# Reading a minibinder's interface with single-stranded DNA-binding protein

The starting design is a helical minibinder of 83 residues that lies across the strands of its target, single-stranded DNA-binding protein.

Target sequence: MAGINKAIIVGNLGNDPEIRTMQNGDQVATISVATSESWTDKQTGERRELTEWHRIVLYRRLAEIAGQYLKKGSKVYIEGRIRTRKWQDQHGVERYTTEIQGDSLQMLDSRQDGQSAQTNAPPRQTQSTKSNAYANAKSGNYTPPPQNNGDELDDDIPF

Starting binder: DYSEKLEEIFAYLMKKWEKLKEIIRKNKEIFLSEGGSEALIKAILAFFYKEIRKKGFSKAQAENMIDFFYGEMSDFFEELKAQ

Folding the sequences together gives this model.
Amino acid sequence: MAGINKAIIVGNLGNDPEIRTMQNGDQVATISVATSESWTDKQTGERRELTEWHRIVLYRRLAEIAGQYLKKGSKVYIEGRIRTRKWQDQHGVERYTTEIQGDSLQMLDSRQDGQSAQTNAPPRQTQSTKSNAYANAKSGNYTPPPQNNGDELDDDIPF
Amino acid sequence: DYSEKLEEIFAYLMKKWEKLKEIIRKNKEIFLSEGGSEALIKAILAFFYKEIRKKGFSKAQAENMIDFFYGEMSDFFEELKAQ
Repeated sequence: MAGINKAIIVGNLGNDPEIRTMQNGDQVATISVATSESWTDKQTGERRELTEWHRIVLYRRLAEIAGQYLKKGSKVYIEGRIRTRKWQDQHGVERYTTEIQGDSLQMLDSRQDGQSAQTNAPPRQTQSTKSNAYANAKSGNYTPPPQNNGDELDDDIPF
Repeated sequence: DYSEKLEEIFAYLMKKWEKLKEIIRKNKEIFLSEGGSEALIKAILAFFYKEIRKKGFSKAQAENMIDFFYGEMSDFFEELKAQ
């Protein structure tokens, strides 16, 4: 059954990208991106804020770009697809880690205005940027993711 | 303001995780025993959860962060096993 799996995240990196190389030679980058929503509580008049951290994994070309240009605090636009891992915590409760496999990346920092990577293209050539030779002929800007019962702490139960 | 406090606790926990990764790498044989890595992940996440809740963050915020860190830790141990 065909469907759509698309996530769009605009937010700021919580840490410098973590870059690693897989056994097959592919680069992988993991970034944390924070998104925040704020509103005024209708009953108390107080300002409220909800922040959520998103784990985003980038491969190959996008990983290289992330490692070269992104830092803690960088503002980014990400399109990707949602991936979910199931696990159990120490009490046997099922939990889910949701992450995003990034398909495109756009840097939104003002310092990058004149150097905006052309990764906003909707085409699939972002998987391979070999045909995209914009000014990168020489630059190399190539440009291109718990049985422990001794714990007596049972409670993090909120009131 | 809430955003800054949340970034502070996240950065703090990331630093702790980086230090733990070094210790685990140096003691790979101990930490890769059967069932050991999963038990260790759960213990670290329980500790992180408590630290987040101590700072006054909601259950949902703490759960979001430990779910994030599970991905980090699971990937780390999978890569460590592949070596």

Helix 4 supplies most of the interface, reaching the target's R20, E52 to R55, R85, W87 and R95 to T97. Helix 1 lies against the target's T51 and W53, while helix 3 meets its W87, D89 and Q90. Every structure and effect on binding here is computed, and none is measured.

## 1. L45W

Problem: True or false: with L45W, the binder is predicted to bind less well than the starting design.

Solution: True, predicted binding is weaker. L45 in helix 3 rests against the target's W87, whereas the mutant cannot be placed reliably on the target. Tryptophan may be too bulky here, and leucine stays.

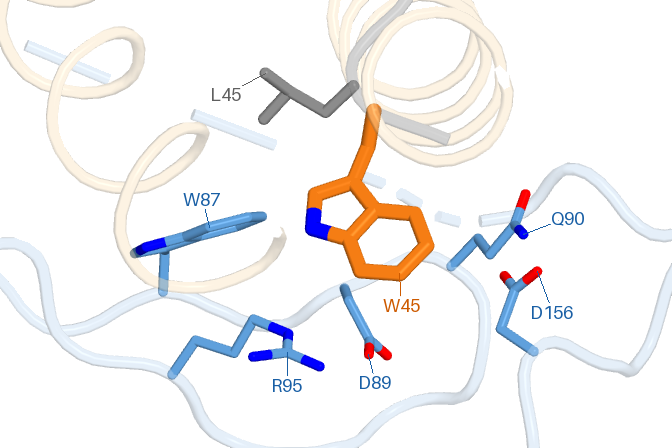
L45W laid onto the earlier pose near target W87, D89, Q90, R95 and D156, with the old side chain gray, the new one orange and target residues blue. In every panel, a dashed line is a polar contact in that particular model; some don't hold up in repeat predictions, and the text doesn't count them.

## 2. R53N

Problem: What's the likely effect of R53N?

Solution: A gain in predicted binding, making this the best design so far. Neither residue at this helix 3 position keeps a lasting contact with the target, and the binder's M65 leaves the target's W53. The contacts do not explain the gain.

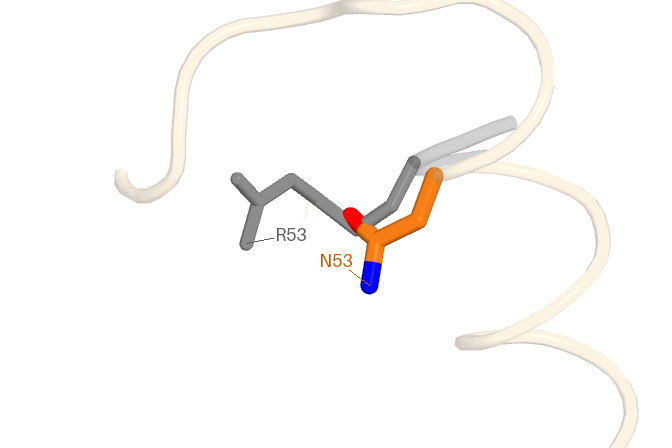
R53N, with the old binder laid onto the new pose and no target residue near enough to draw.

## 3. K42T

Problem: Does K42T compromise predicted binding relative to the best design so far?

Solution: No, it roughly matches it. The binder moves, but threonine in helix 3 touches the target's D89 and Q90 as lysine does, which suggests that the positive charge is dispensable. The swap is not kept.

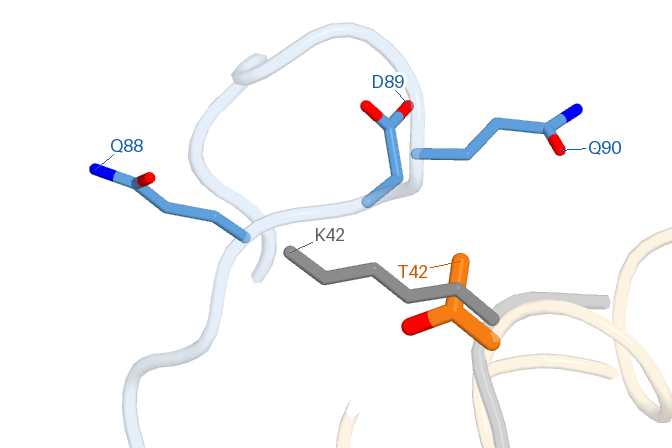
K42T beside target Q88, D89 and Q90.

## 4. L6S

Problem: Should we expect the L6S mutant to bind worse than the best design so far?

Solution: No, it is predicted to bind far better, and the swap is kept. Leucine in helix 1 leans on the target's T51; serine retains that contact and adds a hydrogen bond to the target's W53. The binder's Q61 and N64 gain packing against target L50 and W53 respectively, while contacts with the target's tail, I157 to F159, disappear. A small polar side chain plausibly lets the helix settle against this strand.

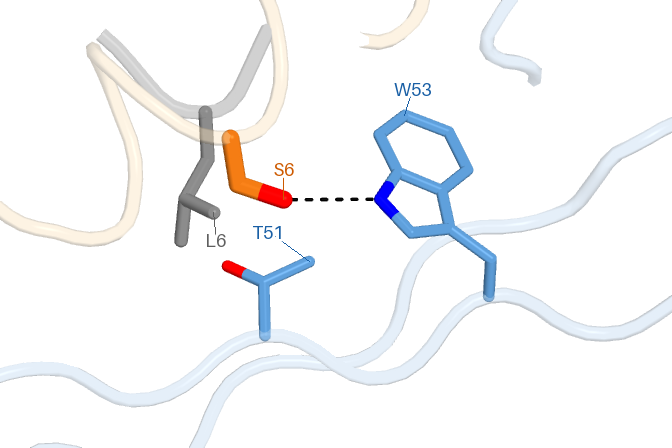
L6S beside target T51 and W53.

## 5. Y2D/S3E

Problem: Does Y2D/S3E give better predicted affinity than the best design so far has?

Solution: No, predicted affinity is poorer, so both swaps are dropped. In helix 1, Y2 only grazes the target's E49, while S3 touches it and hydrogen-bonds to the target's T51. Both new residues form backbone hydrogen bonds with E49, and E3 reaches the target's S36, but the T51 bond goes and the binder moves. Repulsion between E3 and E49 may contribute, although neither swap is tested alone.

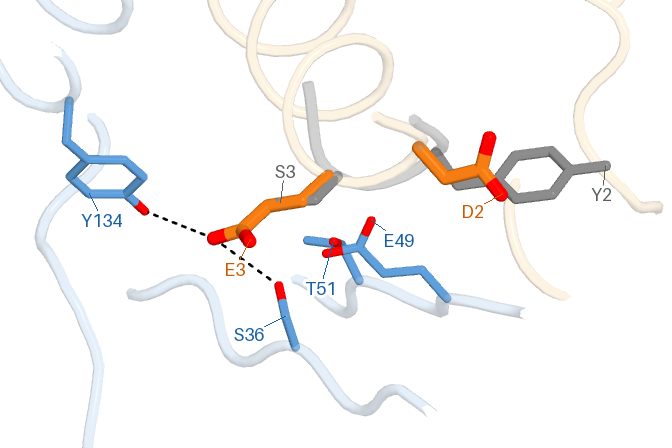
Y2D/S3E near target S36, E49, T51 and Y134, with the old binder laid onto the new pose.

## 6. E7W

Problem: Comment on whether E7W favours or disfavours binding.

Solution: It favours predicted binding and is carried forward. Glutamate in helix 1 touches only the target's W53, while tryptophan also covers its N12, L13, G14 and A34. The binder resettles and regains contact with the target's tail. The broad ring probably suits this uncharged patch because it buries surface that a carboxylate cannot.

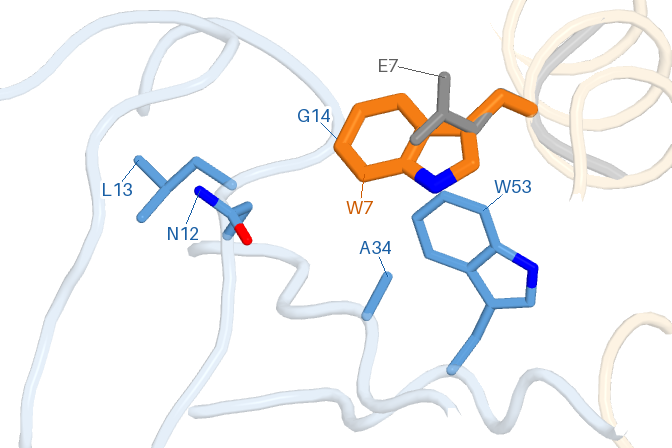
E7W near target N12, L13, G14, A34 and W53, with the old binder laid onto the new pose.

## 7. I66V/E79Y

Problem: True or false: with I66V/E79Y, the binder is expected to fall behind the best design so far.

Solution: False; it is predicted to bind better, and both helix 4 swaps are kept. Valine preserves isoleucine's contact with the target's W87. Tyrosine gives up glutamate's salt bridge to the target's R20 but still lies against it, reaches M22 and hydrogen-bonds to the backbone of T21. That wider footprint could explain the gain, but the credit belongs to the pair.

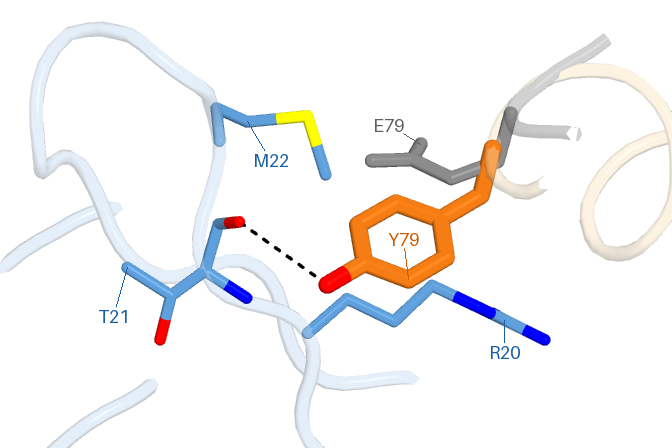
E79Y beside target R20, T21 and M22.

## 8. S6N/N64S

Problem: What is S6N/N64S likely to do?

Solution: It lowers predicted binding, so neither swap stays. N6 keeps serine's contacts with the target's T51 and W53. In helix 4, S64 still hydrogen-bonds to the target's E52, but loses asparagine's packing against E52 and W53 and its bond to the W53 backbone. Serine may be too short there, though the extra bulk at position 6 could also matter.

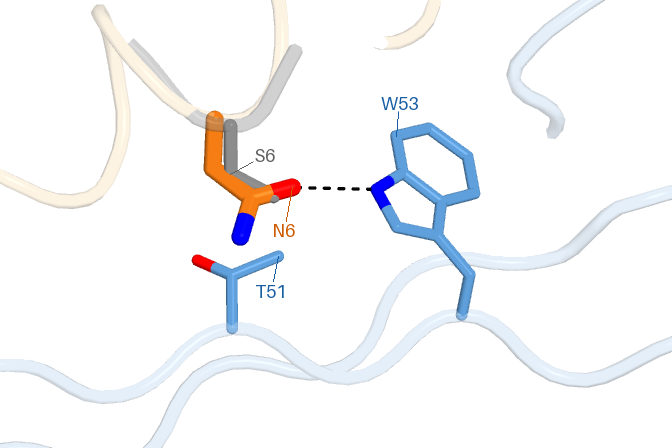
S6N beside target T51 and W53.

## 9. S6Q

Problem: Does S6Q compromise binding relative to the best design so far?

Solution: Yes, modelled binding suffers, and serine stays. Glutamine still touches the target's T51 and hydrogen-bonds to the backbone of E49 and T51, but the bond to W53 is gone. The longer side chain seems to put its polar end in a less useful place.

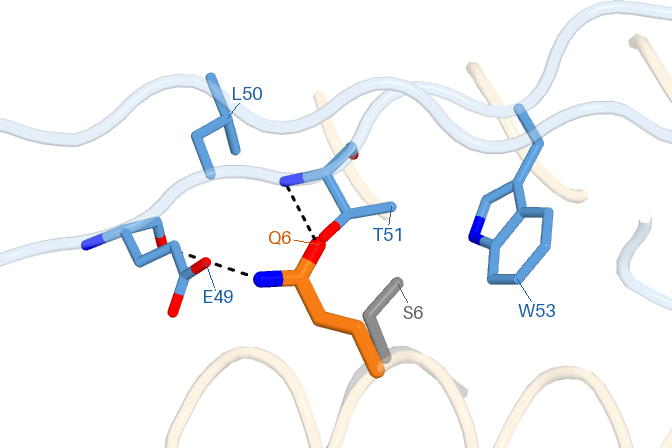
S6Q beside target E49, L50, T51 and W53.

## 10. E63I

Problem: Should the E63I mutant bind worse than the best design so far?

Solution: Yes, it is predicted to bind worse and is set aside. E63 in helix 4 lies along the target's R95 and forms a salt bridge with it, whereas isoleucine hardly reaches it. The binder's D67 also loses its salt bridge to R95 and its contact with the target's Y96. This arginine appears to need acidic partners.

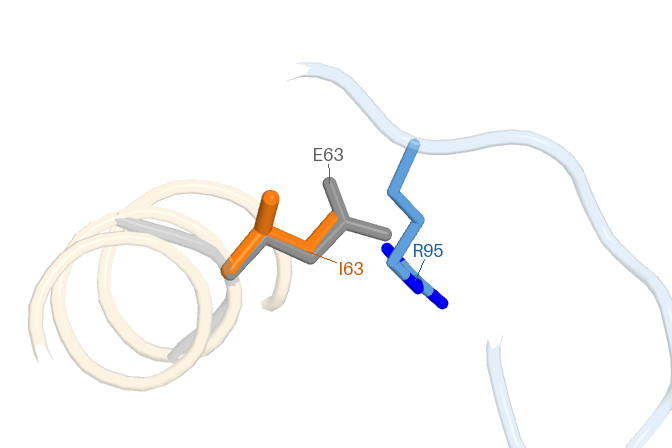
E63I beside target R95.

## 11. L13S/K59E

Problem: Does L13S/K59E improve on the affinity of the best design so far?

Solution: No, computed affinity is far poorer, and the pair is dropped. Neither position holds a contact with the target before or after, and the contact changes elsewhere offer no clear explanation. Losing leucine might loosen helix 1 within the fold, or the charge reversal in helix 4 might be unfavourable; this mutant cannot separate the two.

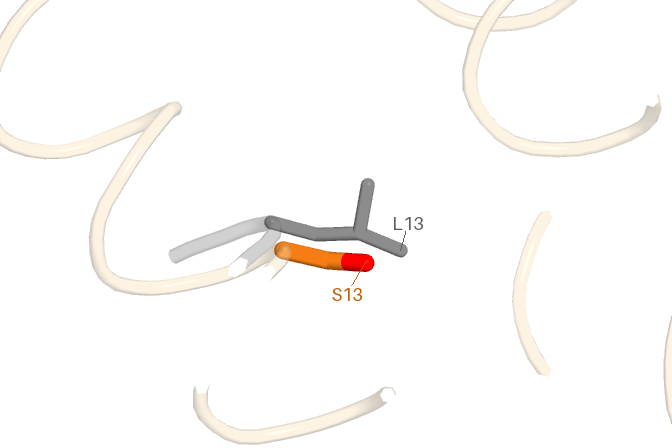
L13S, with no target residue near enough to draw.

## 12. F76I

Problem: Does F76I favour or disfavour binding?

Solution: It strongly disfavours predicted binding, so phenylalanine stays. F76 in helix 4 only brushes the target's R20, and isoleucine makes no lasting contact. Yet the binder repositions, pulling its K42 off the target's D89 and Q90 and its L45 off W87, and bringing its E38 near the similarly charged D89. The ring may support the arrangement of the binder's own helices.

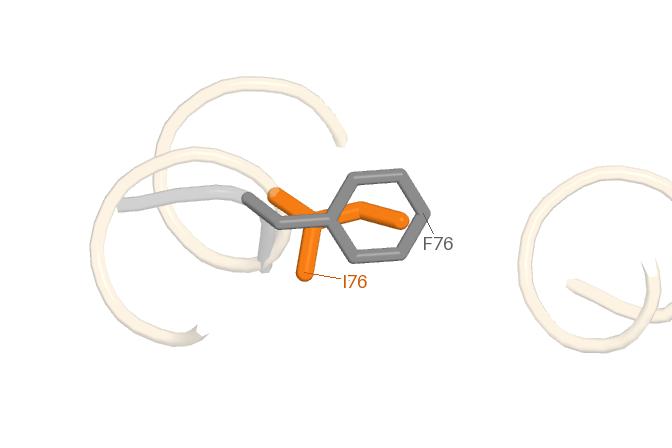
F76I, with the old binder laid onto the new pose and no target residue near enough to draw.

## 13. S6M

Problem: True or false: with S6M, the binder is expected to bind less well than the best design so far.

Solution: True, predicted binding falls, and the swap is discarded. Methionine touches the target's T51 and W53 but lacks serine's hydrogen bond to W53. Leucine and glutamine are also larger and miss that bond, so small size, the bond or both probably underlie serine's advantage.

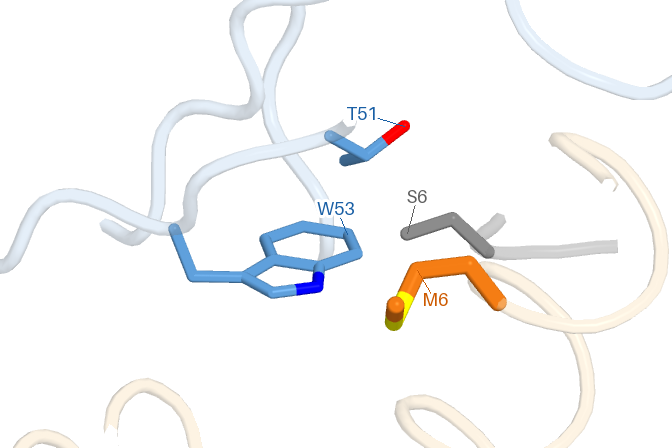
S6M beside target T51 and W53.

## 14. E18N

Problem: What's the likely effect of E18N?

Solution: No real change in predicted binding, so glutamate remains. The binder's E18 in helix 1 sits near the target's own E18. Asparagine removes that pairing of negative charges and makes no lasting contact, which suggests the repulsion costs little.

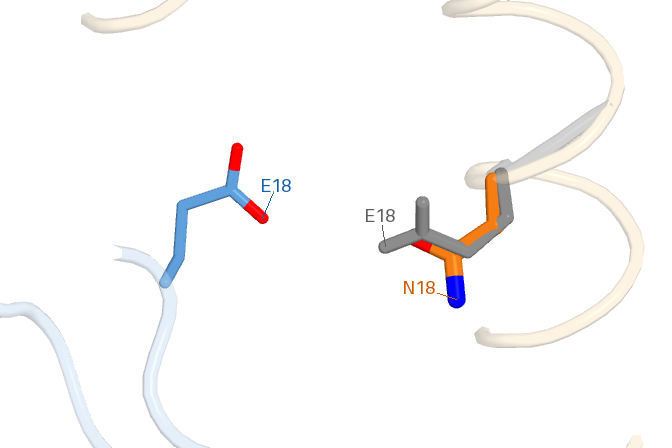
The binder's E18N beside target E18.

## 15. Y70W

Problem: Does Y70W compromise binding relative to the best design so far?

Solution: Yes, predicted binding is far weaker, and tyrosine stays. Y70 in helix 4 rests against the target's W87. Tryptophan keeps that contact and adds the target's R95, but the binder sits differently. The larger ring may fit only by disturbing the rest of the interface.

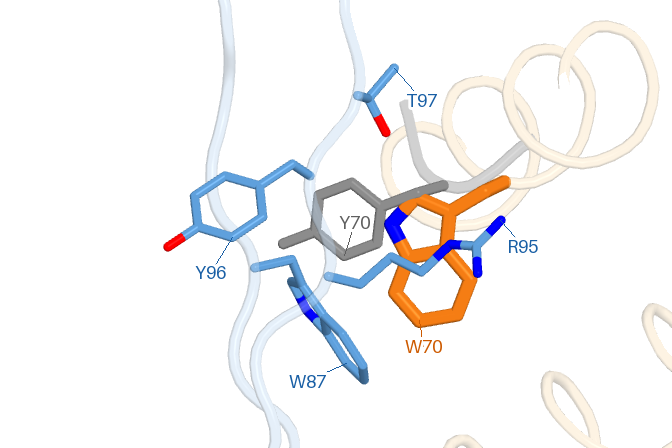
Y70W beside target W87, R95, Y96 and T97.

## 16. L45W/F68L

Problem: Should we expect the L45W/F68L mutant to bind worse than the best design so far?

Solution: Yes, it is predicted to bind far worse and is not kept. Position 45 trades the target's W87 for R95, while position 68 in helix 4 keeps the target's S32 and R55 but trades H54 for W53. The binder moves, and its K42 leaves the target's D89 and Q90. L45W alone hurts the starting design, so it probably contributes; the share of F68L is unknown.

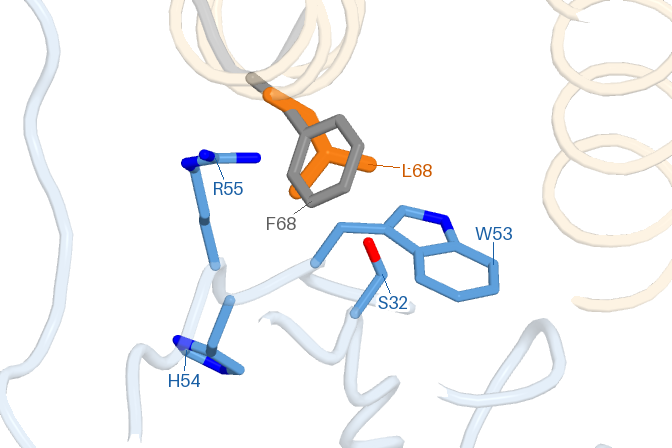
F68L near target S32, W53, H54 and R55, with the old binder laid onto the new pose.

## What this target asks of a binder

The best design overall carries L6S/E7W/R53N/I66V/E79Y. It is predicted to bind far better than the start, with a confidently modelled interface.

Final binder: DYSEKSWEIFAYLMKKWEKLKEIIRKNKEIFLSEGGSEALIKAILAFFYKEINKKGFSKAQAENMVDFFYGEMSDFFEYLKAQ

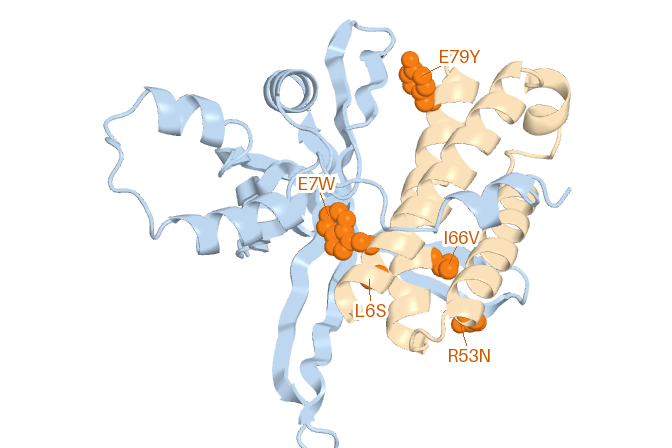
The final complex, with the target pale blue, the binder pale orange and side chains that differ from the start as orange spheres.

On helix 1, the predictions favour a small hydrogen-bonding serine at position 6 and a broad aromatic at 7, which join F10 around the target's W53. On helix 4, they favour an acid at 63 facing the target's R95, with D67, E72 and D75 supplying further salt bridges to target arginines. N64 against the target's E52 and W53, and Y79 against its R20 to M22, also look useful, although that evidence comes from paired swaps.

Around the target's W87, the predictions favour keeping L45 and Y70 and avoiding tryptophan at either position. They also argue against longer side chains at 6 and the acidic pair at 2 and 3. Finally, they favour keeping F76 and the L13 and K59 pair, since residues with little or no target contact can still matter greatly to predicted binding.